Designing a nanobody against a spore coat protein U domain

An exposed tryptophan lies among the strands of this site on a spore coat protein U domain-containing protein from Nitratireductor sp. Aliphatic side chains and histidines share the surface, and adjoining loops carry charged residues.

Target sequence: MFGNSNRGSGRKITAALSALAVSLTFSSPASAKTFEVSAGKPTVLFAIGRYDQNSCTSGRQPKYTLKQPEHGKLSVISHAVKLEKGPCKGKTMTPLWVIYHPSGGYRGRATGSISYTDYYYGDGSGVPRSRNETIILNIK

Starting nanobody: QVQLVESGGGLVRTGGSLRLSCAASGSSSDYIIWKWYRQAPGLQREWIATIYSGRPTEYASSVEGRFTGSRENEETVYLYLNNLEPEDTAVYYCEVFSLRGNRSYWGQGTQVTVSS

Backbone model:
Amino acid sequence: MFGNSNRGSGRKITAALSALAVSLTFSSPASAKTFEVSAGKPTVLFAIGRYDQNSCTSGRQPKYTLKQPEHGKLSVISHAVKLEKGPCKGKTMTPLWVIYHPSGGYRGRATGSISYTDYYYGDGSGVPRSRNETIILNIK
Amino acid sequence: QVQLVESGGGLVRTGGSLRLSCAASGSSSDYIIWKWYRQAPGLQREWIATIYSGRPTEYASSVEGRFTGSRENEETVYLYLNNLEPEDTAVYYCEVFSLRGNRSYWGQGTQVTVSS
Repeated sequence: MFGNSNRGSGRKITAALSALAVSLTFSSPASAKTFEVSAGKPTVLFAIGRYDQNSCTSGRQPKYTLKQPEHGKLSVISHAVKLEKGPCKGKTMTPLWVIYHPSGGYRGRATGSISYTDYYYGDGSGVPRSRNETIILNIK
Repeated sequence: QVQLVESGGGLVRTGGSLRLSCAASGSSSDYIIWKWYRQAPGLQREWIATIYSGRPTEYASSVEGRFTGSRENEETVYLYLNNLEPEDTAVYYCEVFSLRGNRSYWGQGTQVTVSS
């Protein structure tokens, strides 16, 4: 299910405000996910998009940049879904879907990534956050 | 362009089982998201399951544990209906999202009737 970002990322963006304080500024934590994908057909990897579970509203769609894997191709499509579970059941959201496209019949490992800006309009902050997802492909 | 045909419906007794099929007529490995719905007379259409290329199948709570969705090949998915109850009586529809067309296609439905 898309939309729910864990708050476990990074230690604390809580300001240590003294001039000599250890100011820890965190970028978004890098993460890596491994996917079992087919050498013969496209595979849906995941969706990105955020919404406020209390108000059931979403921010603007992320801007993104792909780093293509050594084998095959990643694409991003916009495809609306009706939420079928959770506190926002029945609402329509339009996430970005990350799709793997095989090529050349290659079987083995490949690595790509997606970097995107994550927006939070429902929590009142509106502060964009950078995310980077490393995509590890086990192509069979 | 793309035509979806559901089949496998019929009359079955309570507790029985059926296998529904949804077949797309167009050639392509571009069919990546398949959905099953059902609609009983006078009721709103109900989502049943979503079958992804490469991700676990998702189910509505009303059918989880009794229904199983699977992908047969690039153009065909199944929905296995087990432990059927009269409340499962409906027309069952499938929808597929095509990457190449960047759109969804719908079938005409197959009737499932569960007698008590």

All structures and binding changes described here are computed predictions, not experimental observations. Numbering runs sequentially along each chain and follows no antibody scheme. Every replacement is in the binder, and each mutant is compared with the parent sequence, the best design at that point.

Problem: What happens with S29W in CDR1 and R55M in CDR2?

Solution: The result is a predicted loss. The pose shifts, and binder residue 29 trades target Lys41 for Pro42 and Ile99. Binder Arg55 lies against target Val44 and hydrogen-bonds to the Leu45 backbone, whereas methionine meets target Ala47 and Trp97. The new nonpolar contacts may not repay the lost bond.

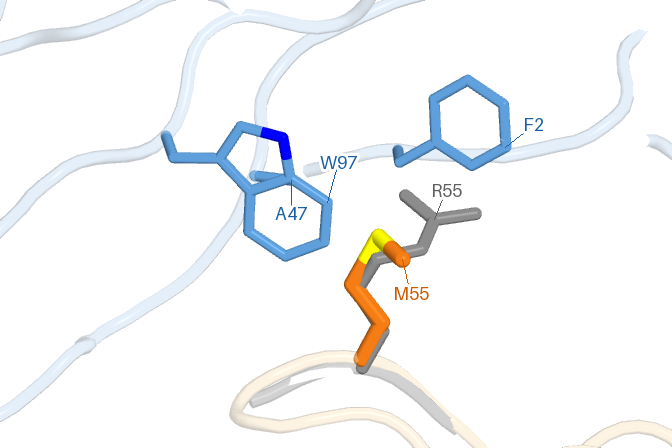
R55M near target Phe2, Ala47 and Trp97, with the old binder overlaid on the new pose, the old side chain gray, the new orange and target residues blue. Here and below, any dashes link polar atoms that lie close in one sampled model; the text counts only contacts that most of the models share.

Problem: How does R55G fare alongside L99T and N102G in CDR3?

Solution: A large loss is predicted, with no reliable pose. In the parent sequence, Leu99 rests on target Pro42 and Ile77, while binder Asn102 grazes target Ser78. Removing the arginine side chain and making the leucine position polar plausibly weakens separate parts of the interface.

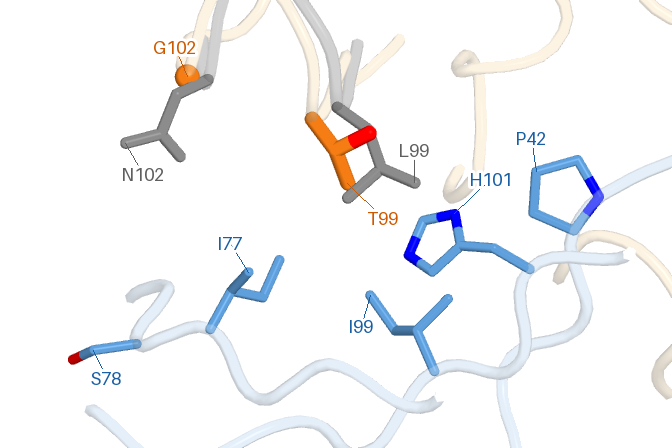
L99T and N102G with target Pro42, Ile77, Ser78, Ile99 and His101.

Problem: What follows from Y52L and R55F, both in CDR2?

Solution: They bring a large predicted loss, and the binder cannot be placed with confidence. Leucine may poorly imitate the ring of binder Tyr52 against target Trp97, and phenylalanine lacks arginine's hydrogen-bond donors.

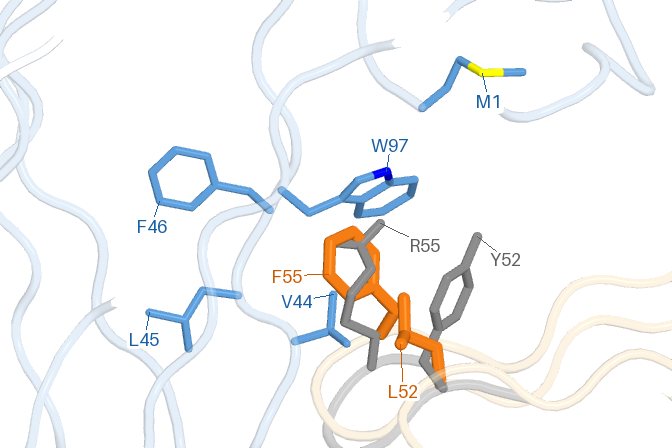
R55F and Y52L, overlaid on the parent pose, with target Met1, Val44, Leu45, Phe46 and Trp97.

Problem: What is the effect of Y52D with the CDR3 replacements F97V and L99V?

Solution: This mutant shows a predicted loss. Binder residue 52 moves from target Trp97 to Val44, residue 97 keeps target His79 but loses Ile77, and residue 99 exchanges target Pro42 and Ile77 for Ile99 and His101. Binder Ser53 also loses its backbone bond to target Val44. New contacts from binder Ile33 to target Trp97 and binder Lys35 to target His79 apparently fail to compensate.

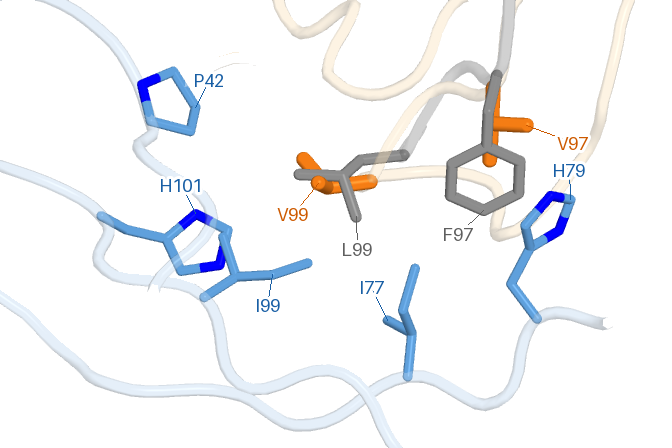
L99V and F97V with target Pro42, Ile77, His79, Ile99 and His101.

Problem: How does CDR2 respond to Y52I and R55I?

Solution: The predicted loss is large, and no dependable pose emerges. Isoleucine offers neither a ring for target Trp97 nor a side-chain donor for the target Leu45 backbone, suggesting that hydrophobicity alone is insufficient here.

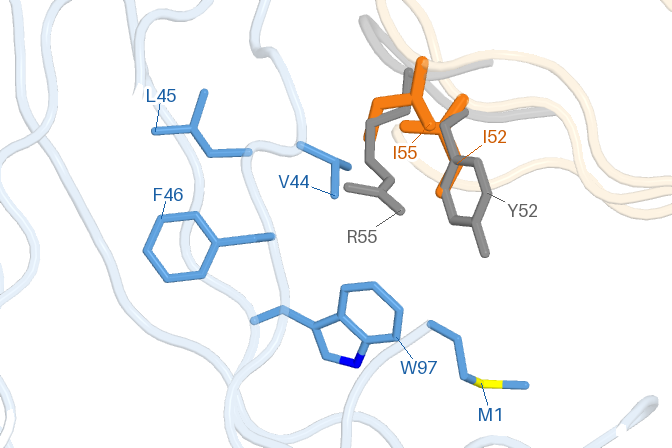
R55I and Y52I, overlaid on the parent pose, with target Met1, Val44, Leu45, Phe46 and Trp97.

Problem: What comes of Y52Q and Y59H in CDR2, together with F97L?

Solution: A loss is predicted. Binder Gln52 finds no stable partner, and binder Leu97 reaches target His79 but not Ile77. Binder residue 59 keeps its bond to target Lys85, which uses the binder's backbone. Binder Ser53 loses its bonds to target Pro42 and Val44, and binder Arg55 leaves that valine. These losses seem to outweigh a new salt bridge from binder Lys35 to target Glu84 and a bond from binder Asn102 to target His79.

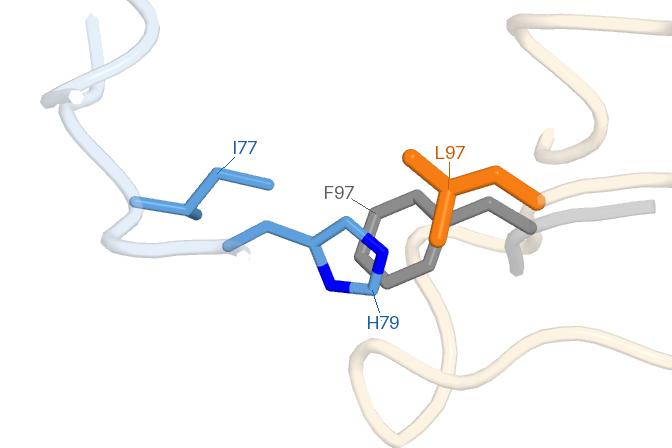
F97L with target Ile77 and His79.

Problem: What do S29Y, R55F and L99I, one in each CDR, do together?

Solution: They produce a large predicted loss, leaving the pose uncertain. The original residues touch target Lys41, Val44, Leu45, Pro42 and Ile77. Removing binder Arg55 again looks costly, though its effect is not isolated.

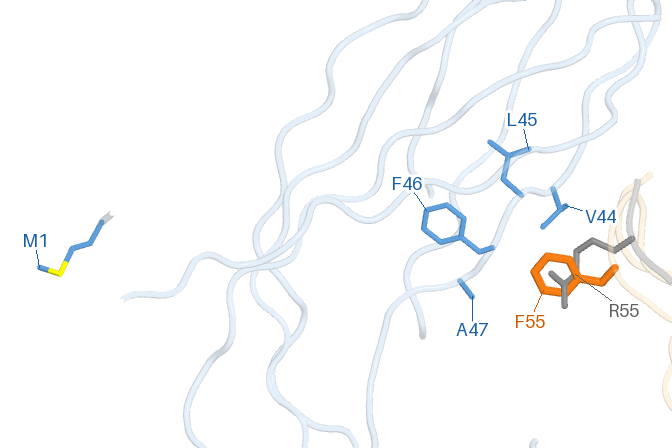
R55F with target Met1, Val44, Leu45, Phe46 and Ala47.

Problem: What happens with S53N in CDR2 and S104D in CDR3?

Solution: The pair gives a predicted gain, and this mutant becomes the parent sequence. Binder Asn53 preserves serine's bonds to the backbone of target Pro42 and Val44. Binder Asp104 hydrogen-bonds to target His79, which serine only brushed, and a carboxylate is a plausible match for a histidine donor. As the pose shifts, binder Asp30 takes over from Ile32 against target Pro42, binder Ile33 meets target Trp97, and binder Leu99 leaves target Ile77. Neither replacement can be credited alone.

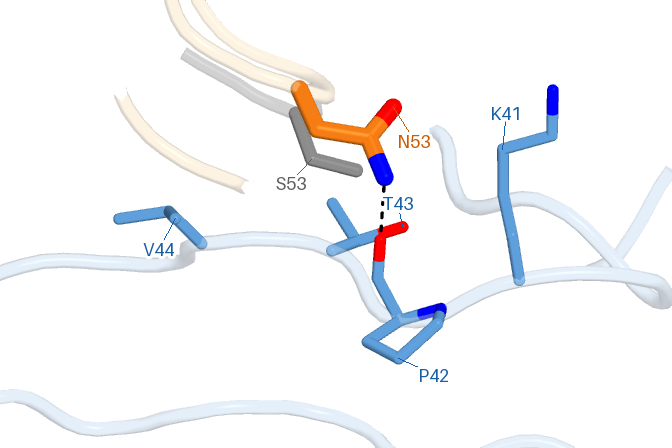
S53N with target Lys41, Pro42, Thr43 and Val44.

Problem: How do Y31F and I33L in CDR1 fare with N53R?

Solution: A gain is predicted, and all three pass into the parent sequence. Binder residue 31 has no lasting contact before or after, while residue 33 stays on target Trp97. Binder Arg53 keeps the bond to target Pro42 and gives up the one to Val44, but packs against target Thr43, perhaps helped by its length.

The pose shifts, so that binder Ile32 regains target Pro42, binder Lys35 lies against target Glu84, and binder Asn102 bonds to target His79. Binder Ile32 and Arg55 leave target Val44, and binder Tyr59 loses its bond to target Lys85. The gain may reflect this overall reseating.

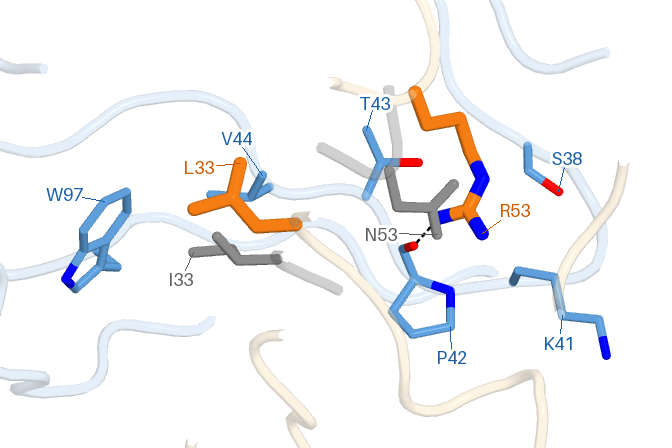
N53R and I33L with target Ser38, Lys41, Pro42, Thr43, Val44 and Trp97.

Problem: What follows from R53K in CDR2 and N102S in CDR3?

Solution: The outcome is a large predicted loss without a trustworthy pose. Lysine keeps the charge near target Pro42 and Thr43 but lacks arginine's broad donor group. Binder Asn102 bonds to target His79 and the Ser78 backbone, and serine may be too short to do likewise.

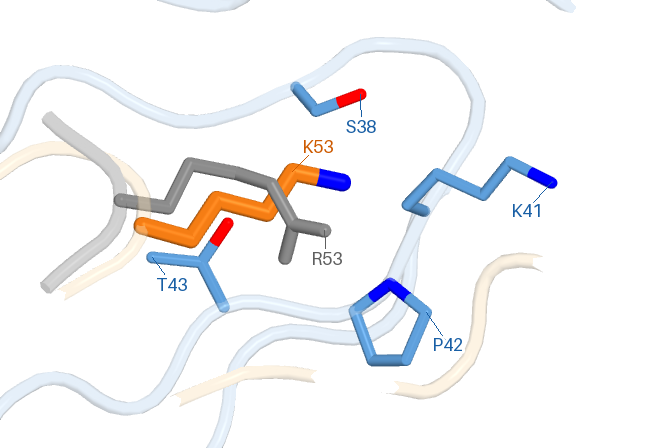
R53K, overlaid on the parent pose, with target Ser38, Lys41, Pro42 and Thr43.

Problem: What is the effect of G54A in CDR2 with N102S and R103G in CDR3?

Solution: Here too a large loss is predicted, with the placement unresolved. Binder Gly54 and Arg103 only skim target Glu36 and His79, respectively. That casts suspicion on losing the asparagine, although exchanging glycines could also alter loop shape.

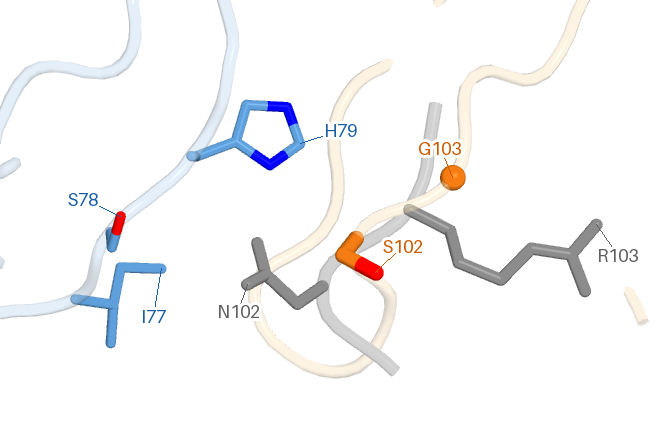
N102S and R103G, overlaid on the parent pose, with target Ile77, Ser78 and His79.

Problem: What comes of S29N, Y59N and N102D, spread across the CDRs?

Solution: This combination gives a large predicted loss and no convincing pose. Binder Ser29 ordinarily meets target Lys41, while binder Tyr59 now scarcely reaches target Lys85. Aspartate has asparagine's shape but lacks its amide donor, which the target Ser78 backbone may require.

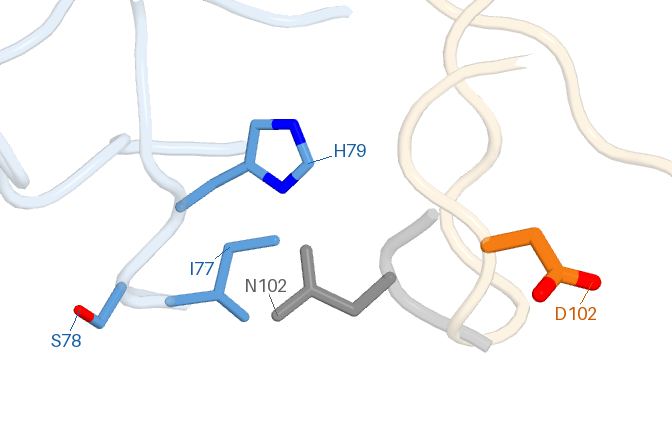
N102D, overlaid on the parent pose, with target Ile77, Ser78 and His79.

Problem: How does the binder respond to Y52M and N102L?

Solution: The predicted loss is large. Binder Met52 packs against target Val44, which tyrosine only grazes in the parent sequence. Binder Leu102 merely brushes target Ile77, with the bonds to Ser78 and His79 gone. Binder Ile32 slips from target Pro42 to Val44, and binder Lys35 stops packing against target Glu84. Extra contact with the valine seems a poor exchange for the polar bonds.

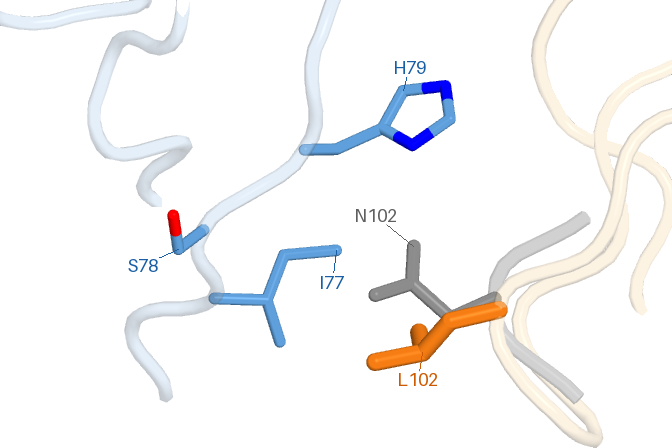
N102L with target Ile77, Ser78 and His79.

Problem: What do I32M in CDR1 and E58F in CDR2 do together?

Solution: A large predicted loss follows, with no well-defined pose. Flexible methionine may fit target Pro42 less snugly than branched isoleucine. Binder Glu58 has no consistent target partner, so contacts cannot explain any part it plays.

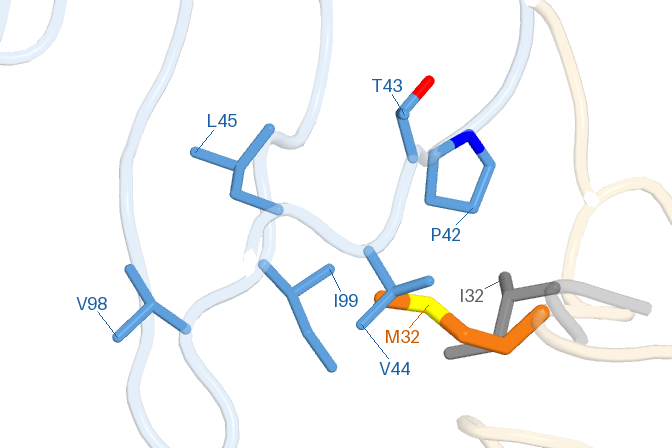
I32M, overlaid on the parent pose, with target Pro42, Thr43, Val44, Leu45, Val98 and Ile99.

Problem: What happens with T50S and Y52R in CDR2, plus F97N?

Solution: They cause a large predicted loss, and the pose is unreliable. Binder Thr50 and Tyr52 touch target Glu84 and Val44 only lightly, but binder Phe97 covers target Ile77 and His79. A small polar amide probably cannot stand in for that ring.

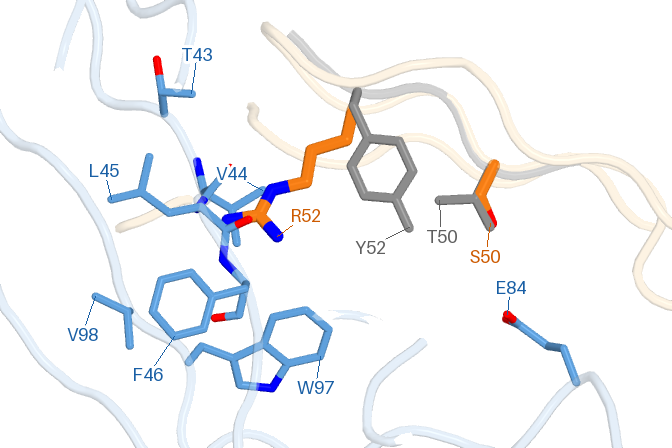
Y52R and T50S, overlaid on the parent pose, with target Thr43, Val44, Leu45, Phe46, Glu84, Trp97 and Val98.

Problem: How does L33I in CDR1 fare with E58Q in CDR2?

Solution: A large loss is predicted. In a shifted pose, binder residue 33 leaves target Trp97 for His79, and binder Ile32 moves from target Pro42 to Val44. Binder Gln58 now touches target Glu84, while binder Lys35 loses its packing and salt bridge there and bonds to the target Ala80 backbone. Binder Trp47 gains target Lys82. Even conservative replacements can apparently rearrange this interface.

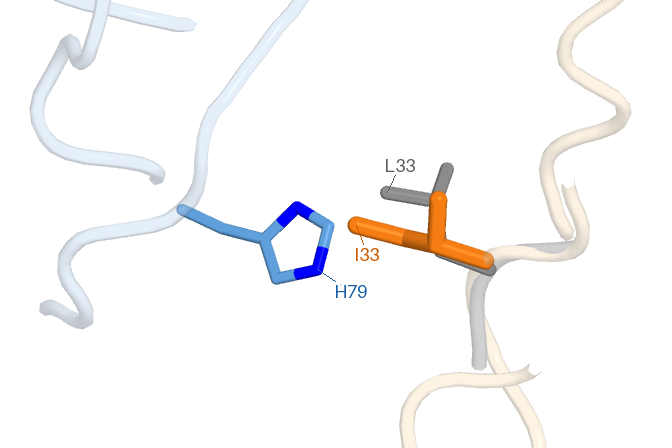
L33I with target His79, the old binder overlaid on the new pose.

The best design carries Y31F, I33L, S53R and S104D. It shows a large predicted gain over the start, and its interface is modelled with moderate confidence.

Final sequence: QVQLVESGGGLVRTGGSLRLSCAASGSSSDFILWKWYRQAPGLQREWIATIYRGRPTEYASSVEGRFTGSRENEETVYLYLNNLEPEDTAVYYCEVFSLRGNRDYWGQGTQVTVSS

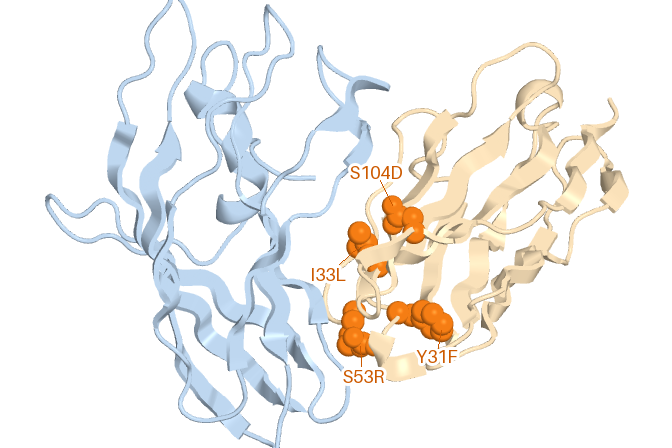
The final complex, with the target pale blue, the binder pale orange and side chains that differ from the start as orange spheres.

The predictions favor nonpolar packing supported by well-placed hydrogen bonds. The packing comes from binder Ile32 on target Pro42, binder Leu33 on target Trp97, the binder Phe97 ring on target Ile77 and His79, and binder Leu99 on target Pro42 and Ile99. Binder arginines 53 and 55 bond to the target backbone at Pro42 and Leu45. An amide at binder position 102 and a carboxylate at 104 engage target His79, with the amide also reaching the Ser78 backbone. Binder Lys35, Tyr37 and Trp47 meet target Glu84 with a salt bridge, a hydrogen bond and packing, while binder Ser29 and Glu74 rest against target Lys41.

The predictions disfavor mutants that put hydrophobic residues or glycine at binder position 55, remove the ring at 52 or 97, or replace Leu99 or Asn102, even with similar residues. Because every mutant combines replacements, each of these preferences remains an inference.